Designing a minibinder against a UVR domain-containing protein

The target is a UVR domain-containing protein from the FCB group, possibly one domain of it: MNPDISRLLDEWDYTGPDKLIVRKIKGEDGRTRIQMRVDLGILQMEWSNRPDGQRPHGKASLLDHFLDQLEQKKADKGPDAQLNLSHEDCVSLQTESLQYYYRRICMFELESYHEACRDAEHNLQIMEIVRTHAENDDDRLSLEQYRPFVIMHRTRARSLIATDSGDIDKALRHIEEGIEEIETFFRSYDRDDLVKESQELKVLKEMAEEIRKQQPRSEEDQLRAELTEAVENEEFERAAEIRDELKKFDLP

The starting minibinder is: SDDQEEIMARLFALFLVHFYGATEVYMYEDRDEDGNPIYIIVLITKEGTIVVAIYHKGMLRTYRVR

Folding the sequences together gives this model.
Amino acid sequence: MNPDISRLLDEWDYTGPDKLIVRKIKGEDGRTRIQMRVDLGILQMEWSNRPDGQRPHGKASLLDHFLDQLEQKKADKGPDAQLNLSHEDCVSLQTESLQYYYRRICMFELESYHEACRDAEHNLQIMEIVRTHAENDDDRLSLEQYRPFVIMHRTRARSLIATDSGDIDKALRHIEEGIEEIETFFRSYDRDDLVKESQELKVLKEMAEEIRKQQPRSEEDQLRAELTEAVENEEFERAAEIRDELKKFDLP
Amino acid sequence: SDDQEEIMARLFALFLVHFYGATEVYMYEDRDEDGNPIYIIVLITKEGTIVVAIYHKGMLRTYRVR
């Protein structure tokens, strides 16, 4: 087989880093894979498990390997057992997290929100095992700055899943939970001052507002809007009628 | 290999473009005293803030410059 991929690249343009260029393909083995176009080529990723298809220590991911080790240590030494992740372990976990990030943004582009959520959760677990089990203090904190960003992505995925199923109240609850998670993160580092500046919180709040706009107005909400309009237009007989209709919503 | 490190540096750079909302990105290569590559990634955000990241020996570190 000729290893030159020029034809593949010529047939699929890269138009710059400001646009995500993604496609779903069916491999010769019948498996679905994802391709992302980058300037020097194509990232091909597996649909599930580790994106590069590798099986570190025979496991589906490096995270899974360390989680299995941690569970074994807890069985042997109790729930407070510690792994001692070397710097090299943390570097390898960071590399794995980058792969899951790229698959996650591709899954959003493909509207595959269950898989986007899965890959965000994977990275949050990487962040937590590194924070709690790395030997080196610098490594423990190395991923923490990205935690609100990944929480925001998981929140978006959960909310979109709920929206697609028609459960708007659940979608809004997911967003509120995600906001609380990010605020708790800032509080845990004594940085409540960053809440006002957080782009992740801005995105989630805007998403909630967009979802609220798509809700059918209740009869009460429509009447309150009409009341406001009638008063502003000095249509006081109409305003009185609307106010009378609104009284039915104040009764137990 | 050095080629693998450059590919990783470019993938981390693209992640940082997305994370910081950068409008410009530049990458420079240097070497440490043992000959390992050091990739210096300079991002300019849409607010005009400069962020410098260093990818070296598999680890990414980020510094905000103002």
């Amino acid at each position: 087989m000729n290893p030159d991929i020029s034809r593949l690249l010529d047939e699929w343009d890269y138009t710059g880093p400001d646009k995500l260029i993604v496609r779903k393909i069916k491999g010769e083995d019948g498996r679905t894979r994802i391709q992302m176009r980058v300037d020097l080529g194509i990232l091909q990723m597996e649909w599930s498990n580790r994106p590069d298809g590798q099986r570190p220590h025979g496991k589906a991911s490096l995270l899974d390997h360390f989680l299995d080790q941690l569970e074994q240590k807890k069985a042997d030494k109790g729930p407070d057992a510690q792994l001692n992740l070397s710097h090299e372990d943390c570097v390898s976990l960071q590399t794995e997290s980058l792969q899951y990030y790229y698959r996650r943004i591709c899954m959003f582009e493909l509207e595959s929100y269950h898989e986007a959520c899965r890959d965000a959760e994977h990275n949050l677990q990487i962040m937590e095992i590194v924070r709690t089990h790395a030997e080196n203090d610098d490594d423990r904190l190395s991923l923490e700055q990205y935690r609100p960003f990944v929480i925001m992505h998981r929140t978006r995925a959960r909310s979109l899943i709920a929206t697609d199923s028609g459960d708007i109240d659940k979608a809004l609850r997911h967003i509120e939970e995600g906001i609380e998670e990010i605020e708790t993160f800032f509080r845990s580092y004594d940085r409540d001052d960053l809440v006002k500046e957080s782009q992740e919180l801005k995105v989630l709040k805007e998403m909630a507002e967009e979802i609220r706009k798509q809700q059918p107005r209740s009869e009460e909400d429509q009447l309150r809007a009409e009341l406001t309009e009638a008063v502003e237009n000095e249509e006081f007989e109409r305003a009185a009628e609307i106010r009378d209709e609104l009284k039915k919503f104040d009764l137990p | 290999s050095d080629d693998q490190e450059e590919i990783m540096a470019r993938l981390f750079a693209l992640f940082l473009v997305h994370f910081y909302g950068a409008t410009e990105v530049y990458m420079y290569e240097d070497r440490d005293e043992d000959g390992n590559p050091i990739y210096i990634i300079v991002l300019i955000t849409k607010e005009g803030t400069i962020v410098v990241a260093i990818y070296h020996k598999g680890m990414l570190r980020t510094y905000r410059v103002r």

All structures and outcomes here come from computation, and none has been measured experimentally.

Problem: What does F19->H do to the starting binder, our first reference?

Solution: The modelled interface deteriorates sharply. H19 still lies against the target's Y146 and F149, and binder T62 gains a hydrogen bond to Y146, so lost contacts do not explain it. Histidine may be too polar for this aromatic patch. F19 stays.

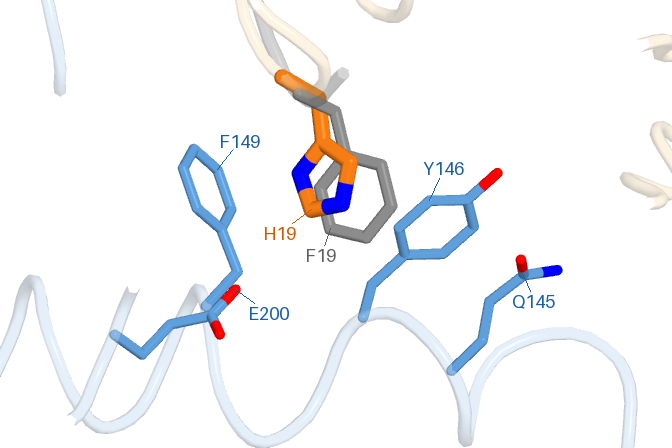
F19->H near target Y146 and F149, with the old side chain gray, the new one orange and target residues blue. These views use one predicted model apiece and draw its polar contacts as dashes; the text goes by what most predictions agree on, which may be fewer bonds.

Problem: How does F15->T fare?

Solution: It causes a large deterioration, with no reliable binding arrangement predicted. From the binder's first helix, F15 reaches the target's L98, Y101, Y146 and F149. Small, polar threonine probably cannot fill that hydrophobic space, and we keep F15.

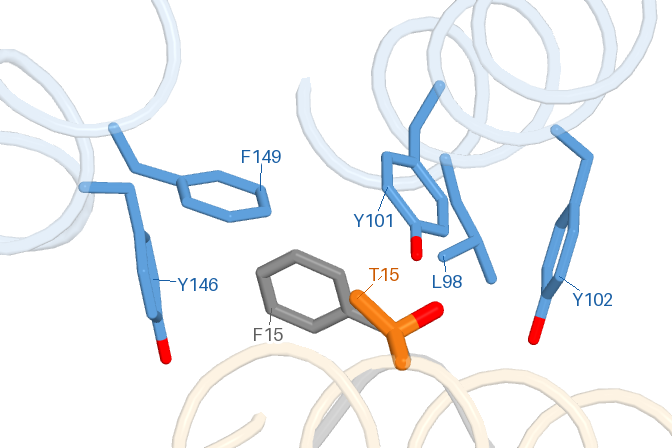
F15->T overlaid on the reference pose, with target L98, Y101, Y102, Y146 and F149.

Problem: What follows from F12->W?

Solution: The modelled interface improves. W12 rests against the target's Q94 and L98, as F12 did, and binder M59 now also touches Q94. The larger ring plausibly covers more of this target helix. This design becomes the reference.

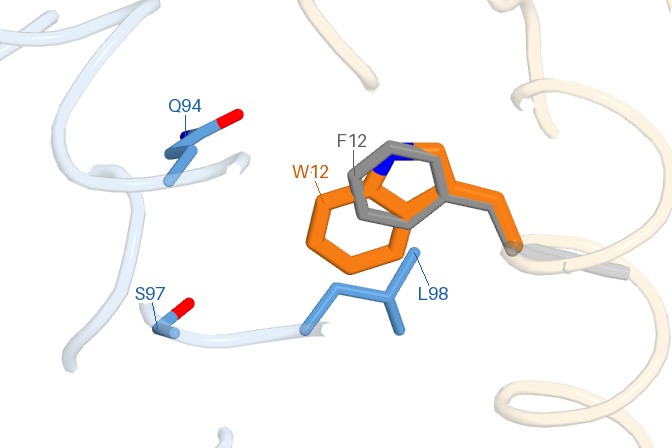
F12->W beside target Q94, S97 and L98.

Problem: What happens with F19->V?

Solution: The modelled interface is essentially unchanged. Valine keeps the contacts with target Y146 and F149, and binder L16 joins in at Y146, while other contacts come and go. Set beside histidine, this suggests that nonpolar character matters more here than a ring. The reference retains F19.

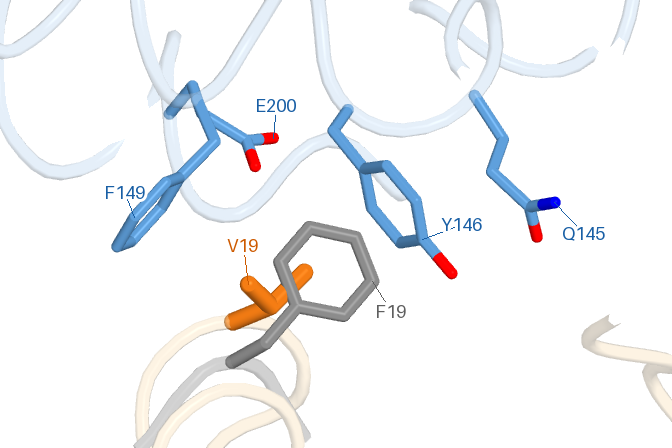
F19->V near target Y146 and F149.

Problem: What is the effect of G21->H + E29->R?

Solution: Together they improve the modelled interface. In the loop after the binder's first helix, H21 reaches the target's Q199, a contact glycine lacked. Strand position 29 has no lasting target contact before or after. The new contact is a plausible cause, but neither substitution is tested alone. Both enter the reference.

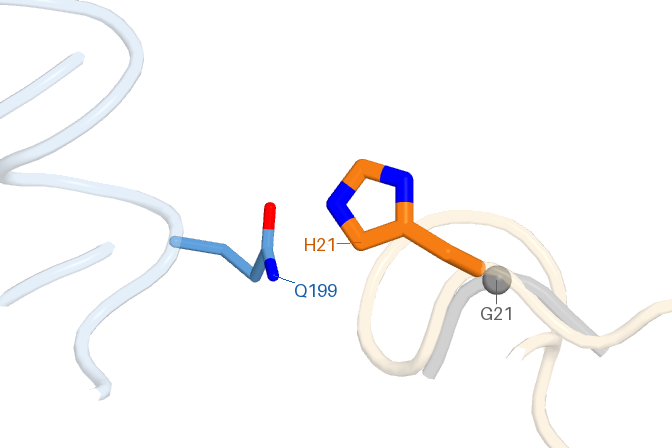
G21->H beside target Q199.

Problem: Where does L14->R + V42->I take us?

Solution: The modelled interface improves, and both are carried forward. R14 lies against the target's Y102 as leucine did, which arginine's long aliphatic stem permits. Strand position 42 stays out of the interface. Binder H18 gains contact with target F149 and binder T62 a hydrogen bond to target Q145, while binder R10 loses its salt bridge to target D39. The credit cannot be divided between the substitutions.

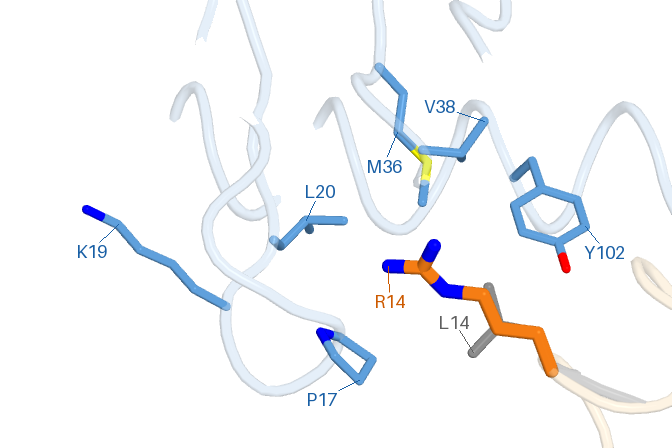
L14->R with target P17, K19, L20, M36, V38 and Y102.

Problem: What does T49->K do?

Solution: The modelled interface holds level. Neither threonine nor lysine at this strand position engages the target consistently, so the added charge apparently finds no partner. T49 remains.

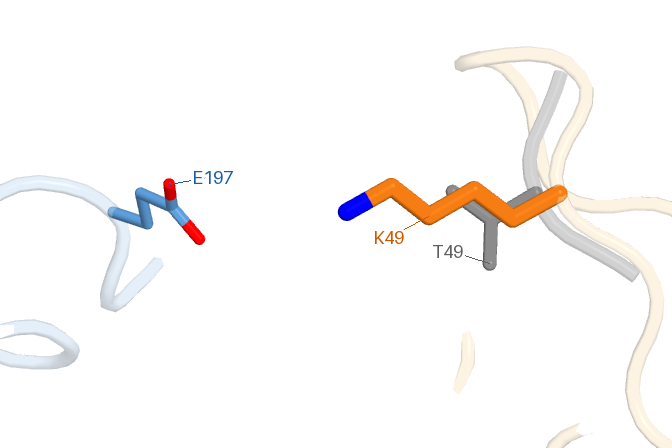
T49->K with target E197.

Problem: How does the binder respond to I7->L + H18->D?

Solution: Its modelled interface deteriorates greatly. H18 hydrogen-bonds to the target's Y101 and sits against Y101 and F149, whereas D18 holds neither. The binder shifts, and its H21 leaves target Q199. Position 7 makes no lasting contact either way, so a short carboxylate among aromatic rings is the likelier cause, though it is not isolated. Neither is kept.

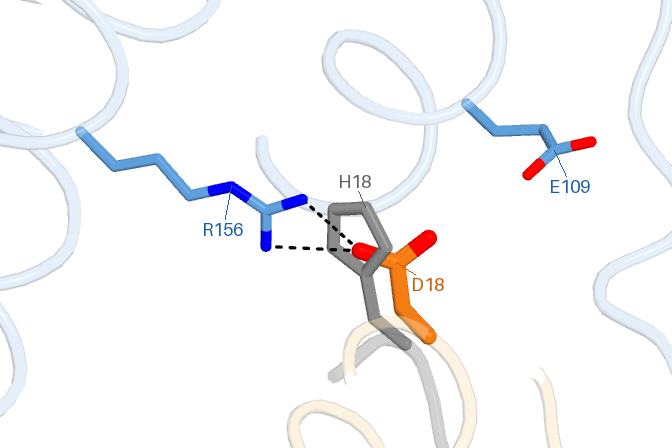
H18->D with the old binder overlaid on the new pose, showing target E109 and R156.

Problem: And H18->D + F19->V?

Solution: The deterioration is again large. Both positions lose their hold on the target's aromatic residues, the binder moves, and its T62 no longer bonds to target Q145. Since V19 was tolerated in an earlier reference, suspicion falls on D18. The reference stands.

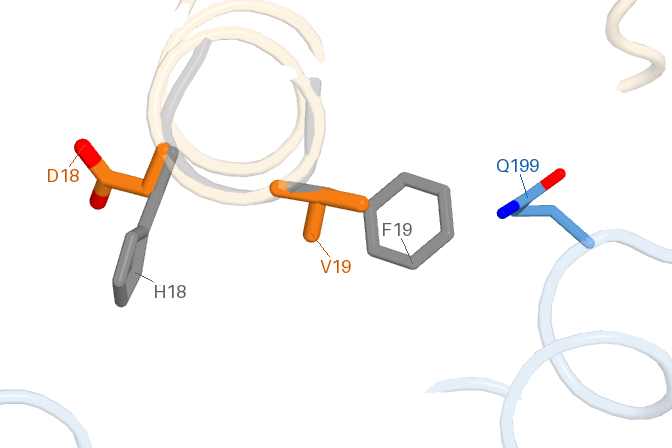
H18->D + F19->V with the old binder overlaid on the new pose, showing target Q199.

Problem: What comes of L11->D?

Solution: The modelled interface deteriorates severely, and the binder cannot be placed with confidence. L11 nestles against the target's L43 and Y102, and its backbone hydrogen-bonds to Y102. Aspartate would put a charge in these hydrophobic surroundings, probably at a high cost in lost hydration. We keep leucine.

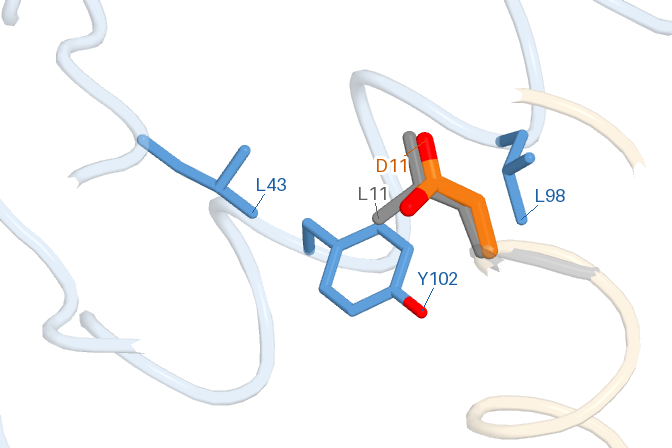
L11->D overlaid on the reference pose, with target L43, L98 and Y102.

Problem: What should we expect from D3->A + F19->V?

Solution: There is no appreciable change. Position 3 has no regular target partner with either residue. V19 keeps target F149 but loses Y146, which binder L16 now touches, perhaps compensating for the smaller side chain. The pair is not adopted.

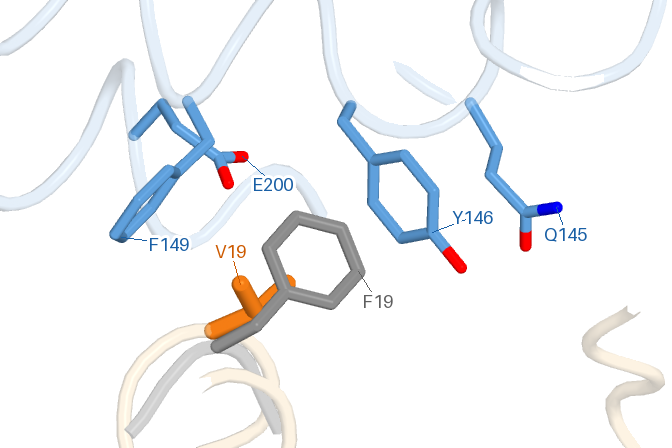
F19->V with target Q145, Y146, F149 and E200.

Problem: How does L11->F + E47->Y turn out?

Solution: The modelled interface deteriorates markedly. F11 preserves leucine's contacts with target L43 and Y102, and loop residue Y47 preserves glutamate's hydrogen bond to target Q199. Elsewhere, binder H21 loses Q199 and binder L60 loses its backbone bond to target Q94. Extra bulk may disturb the fit, but the contacts do not show which substitution is responsible. Both are dropped.

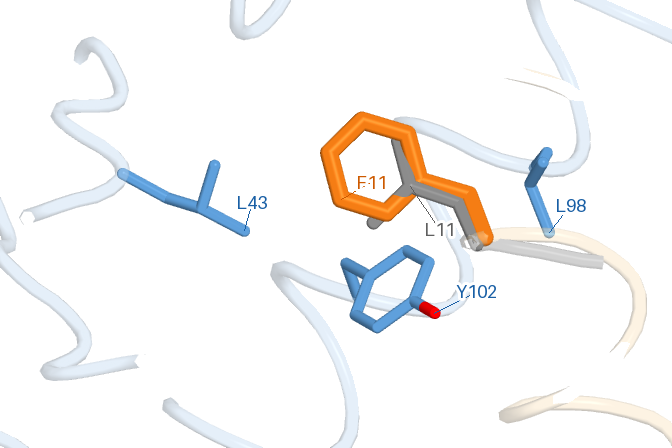
L11->F with target L43, L98 and Y102.

Problem: What about W12->L + M59->Y?

Solution: A steep deterioration follows, with no dependable pose. In the reference, W12 covers target Q94 and L98, while M59, on the binder's last strand, meets target H87 and V91. Both changes face the same target helix, and this design alone cannot separate them. Neither is carried forward.

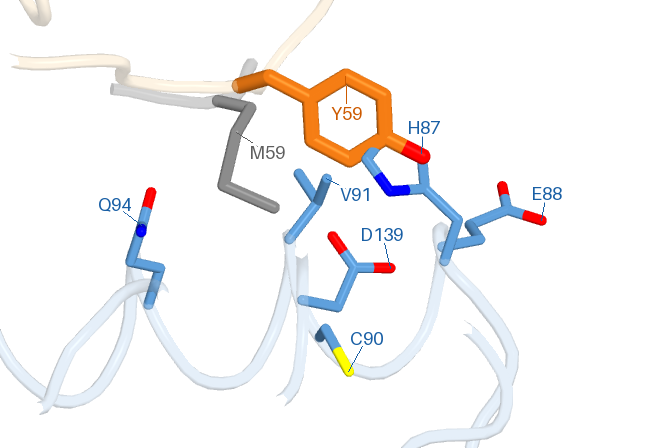
M59->Y overlaid on the reference pose, with target H87, C90, V91, Q94 and D139.

Problem: What results from L11->Y + W12->P?

Solution: The modelled interface deteriorates drastically, leaving the binder's placement uncertain. Tyrosine brings bulk and a hydroxyl toward target L43 and Y102. Proline removes the ring over target Q94 and L98 and tends to break helices. Either could be responsible, and we keep L11 and W12.

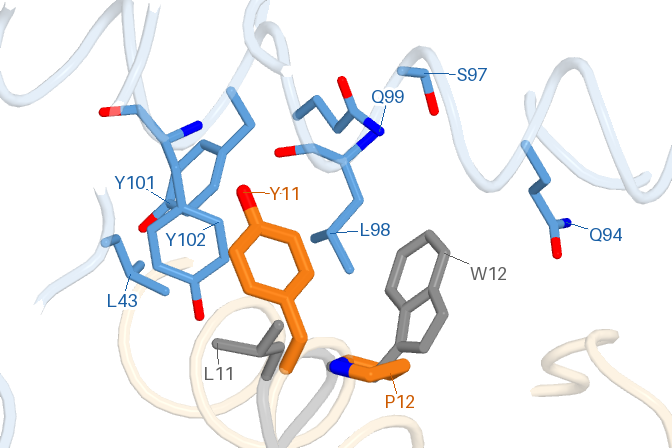
L11->Y + W12->P overlaid on the reference pose, with target L43, Q94, L98 and Y102.

Problem: What does F19->Y + M59->R bring?

Solution: It brings a large deterioration. Y19 keeps target Y146 and F149 and adds a hydrogen bond to the backbone of Q145. R59 hydrogen-bonds to target H87 and forms a salt bridge with D139, but gives up V91, and binder L60 loses its bond to target Q94. The new polar contacts may not repay their cost in hydration and lost packing, though neither substitution is isolated. The reference stays.

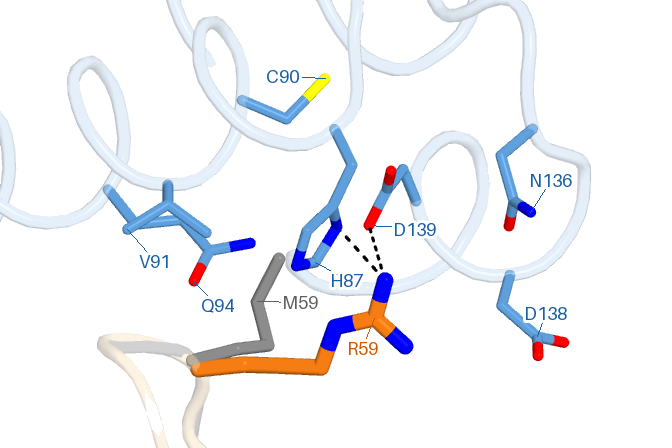
M59->R with target H87, V91, Q94 and D139.

Problem: What does M59->Y do on its own?

Solution: The modelled interface is about the same. Tyrosine retains target H87 and V91, touches Q94 and hydrogen-bonds to D139, for no net gain, so M59 remains. This tolerance suggests that W12->L drove the deterioration when the two were combined.

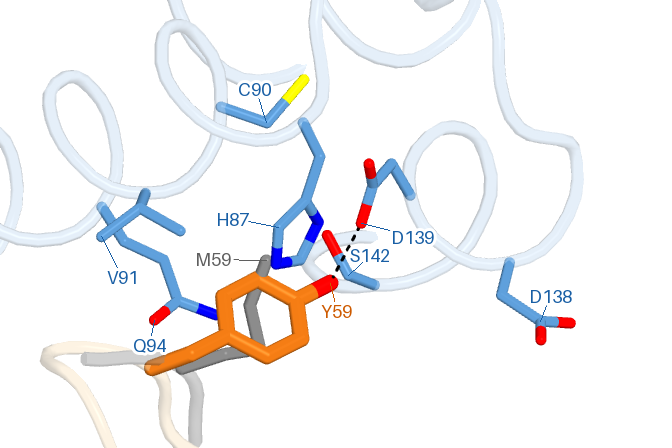
M59->Y with target H87, V91, Q94 and D139.

Problem: What is the effect of T62->Q?

Solution: The modelled interface neither improves nor deteriorates appreciably. On the binder's last strand, glutamine keeps threonine's hydrogen bond to target Q145 and also bonds to and lies against Y146. Ordering a longer, flexible side chain may offset these gains. T62 stays.

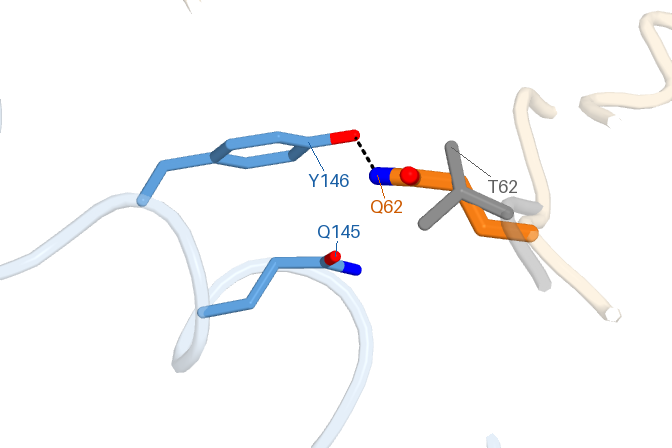
T62->Q beside target Q145 and Y146.

The best design carries F12->W + L14->R + G21->H + E29->R + V42->I, and its confidently modelled interface is greatly improved over the start: SDDQEEIMARLWARFLVHFYHATEVYMYRDRDEDGNPIYIIILITKEGTIVVAIYHKGMLRTYRVR

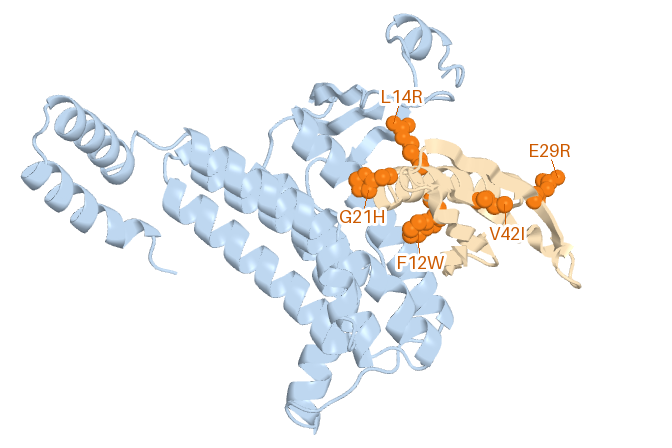
The final complex, with the target pale blue, the binder pale orange and side chains that differ from the start as orange spheres.

The predictions favor a binder helix that presents a hydrophobic face to this target. That means leucine at 11 against target L43 and Y102, a large aromatic at 12 over Q94 and L98, and phenylalanine at 15 among L98, Y101, Y146 and F149. They also favor histidine at 18 beside target Y101, and a nonpolar residue at 19, phenylalanine or valine, against F149.

Around this core, the best model has binder R14 on target Y102, H21 and E47 at target Q199, and Y20 and T62 bonded to target Q145. Position 59 accepts methionine or tyrosine against target H87 and V91. The predictions argue against charge at 11, a small polar residue at 15 and histidine at 19. From combined substitutions, they also caution against aspartate at 18, aromatics at 11, and leucine or proline at 12. Extra hydrogen bonds and salt bridges do not by themselves ensure a better modelled interface.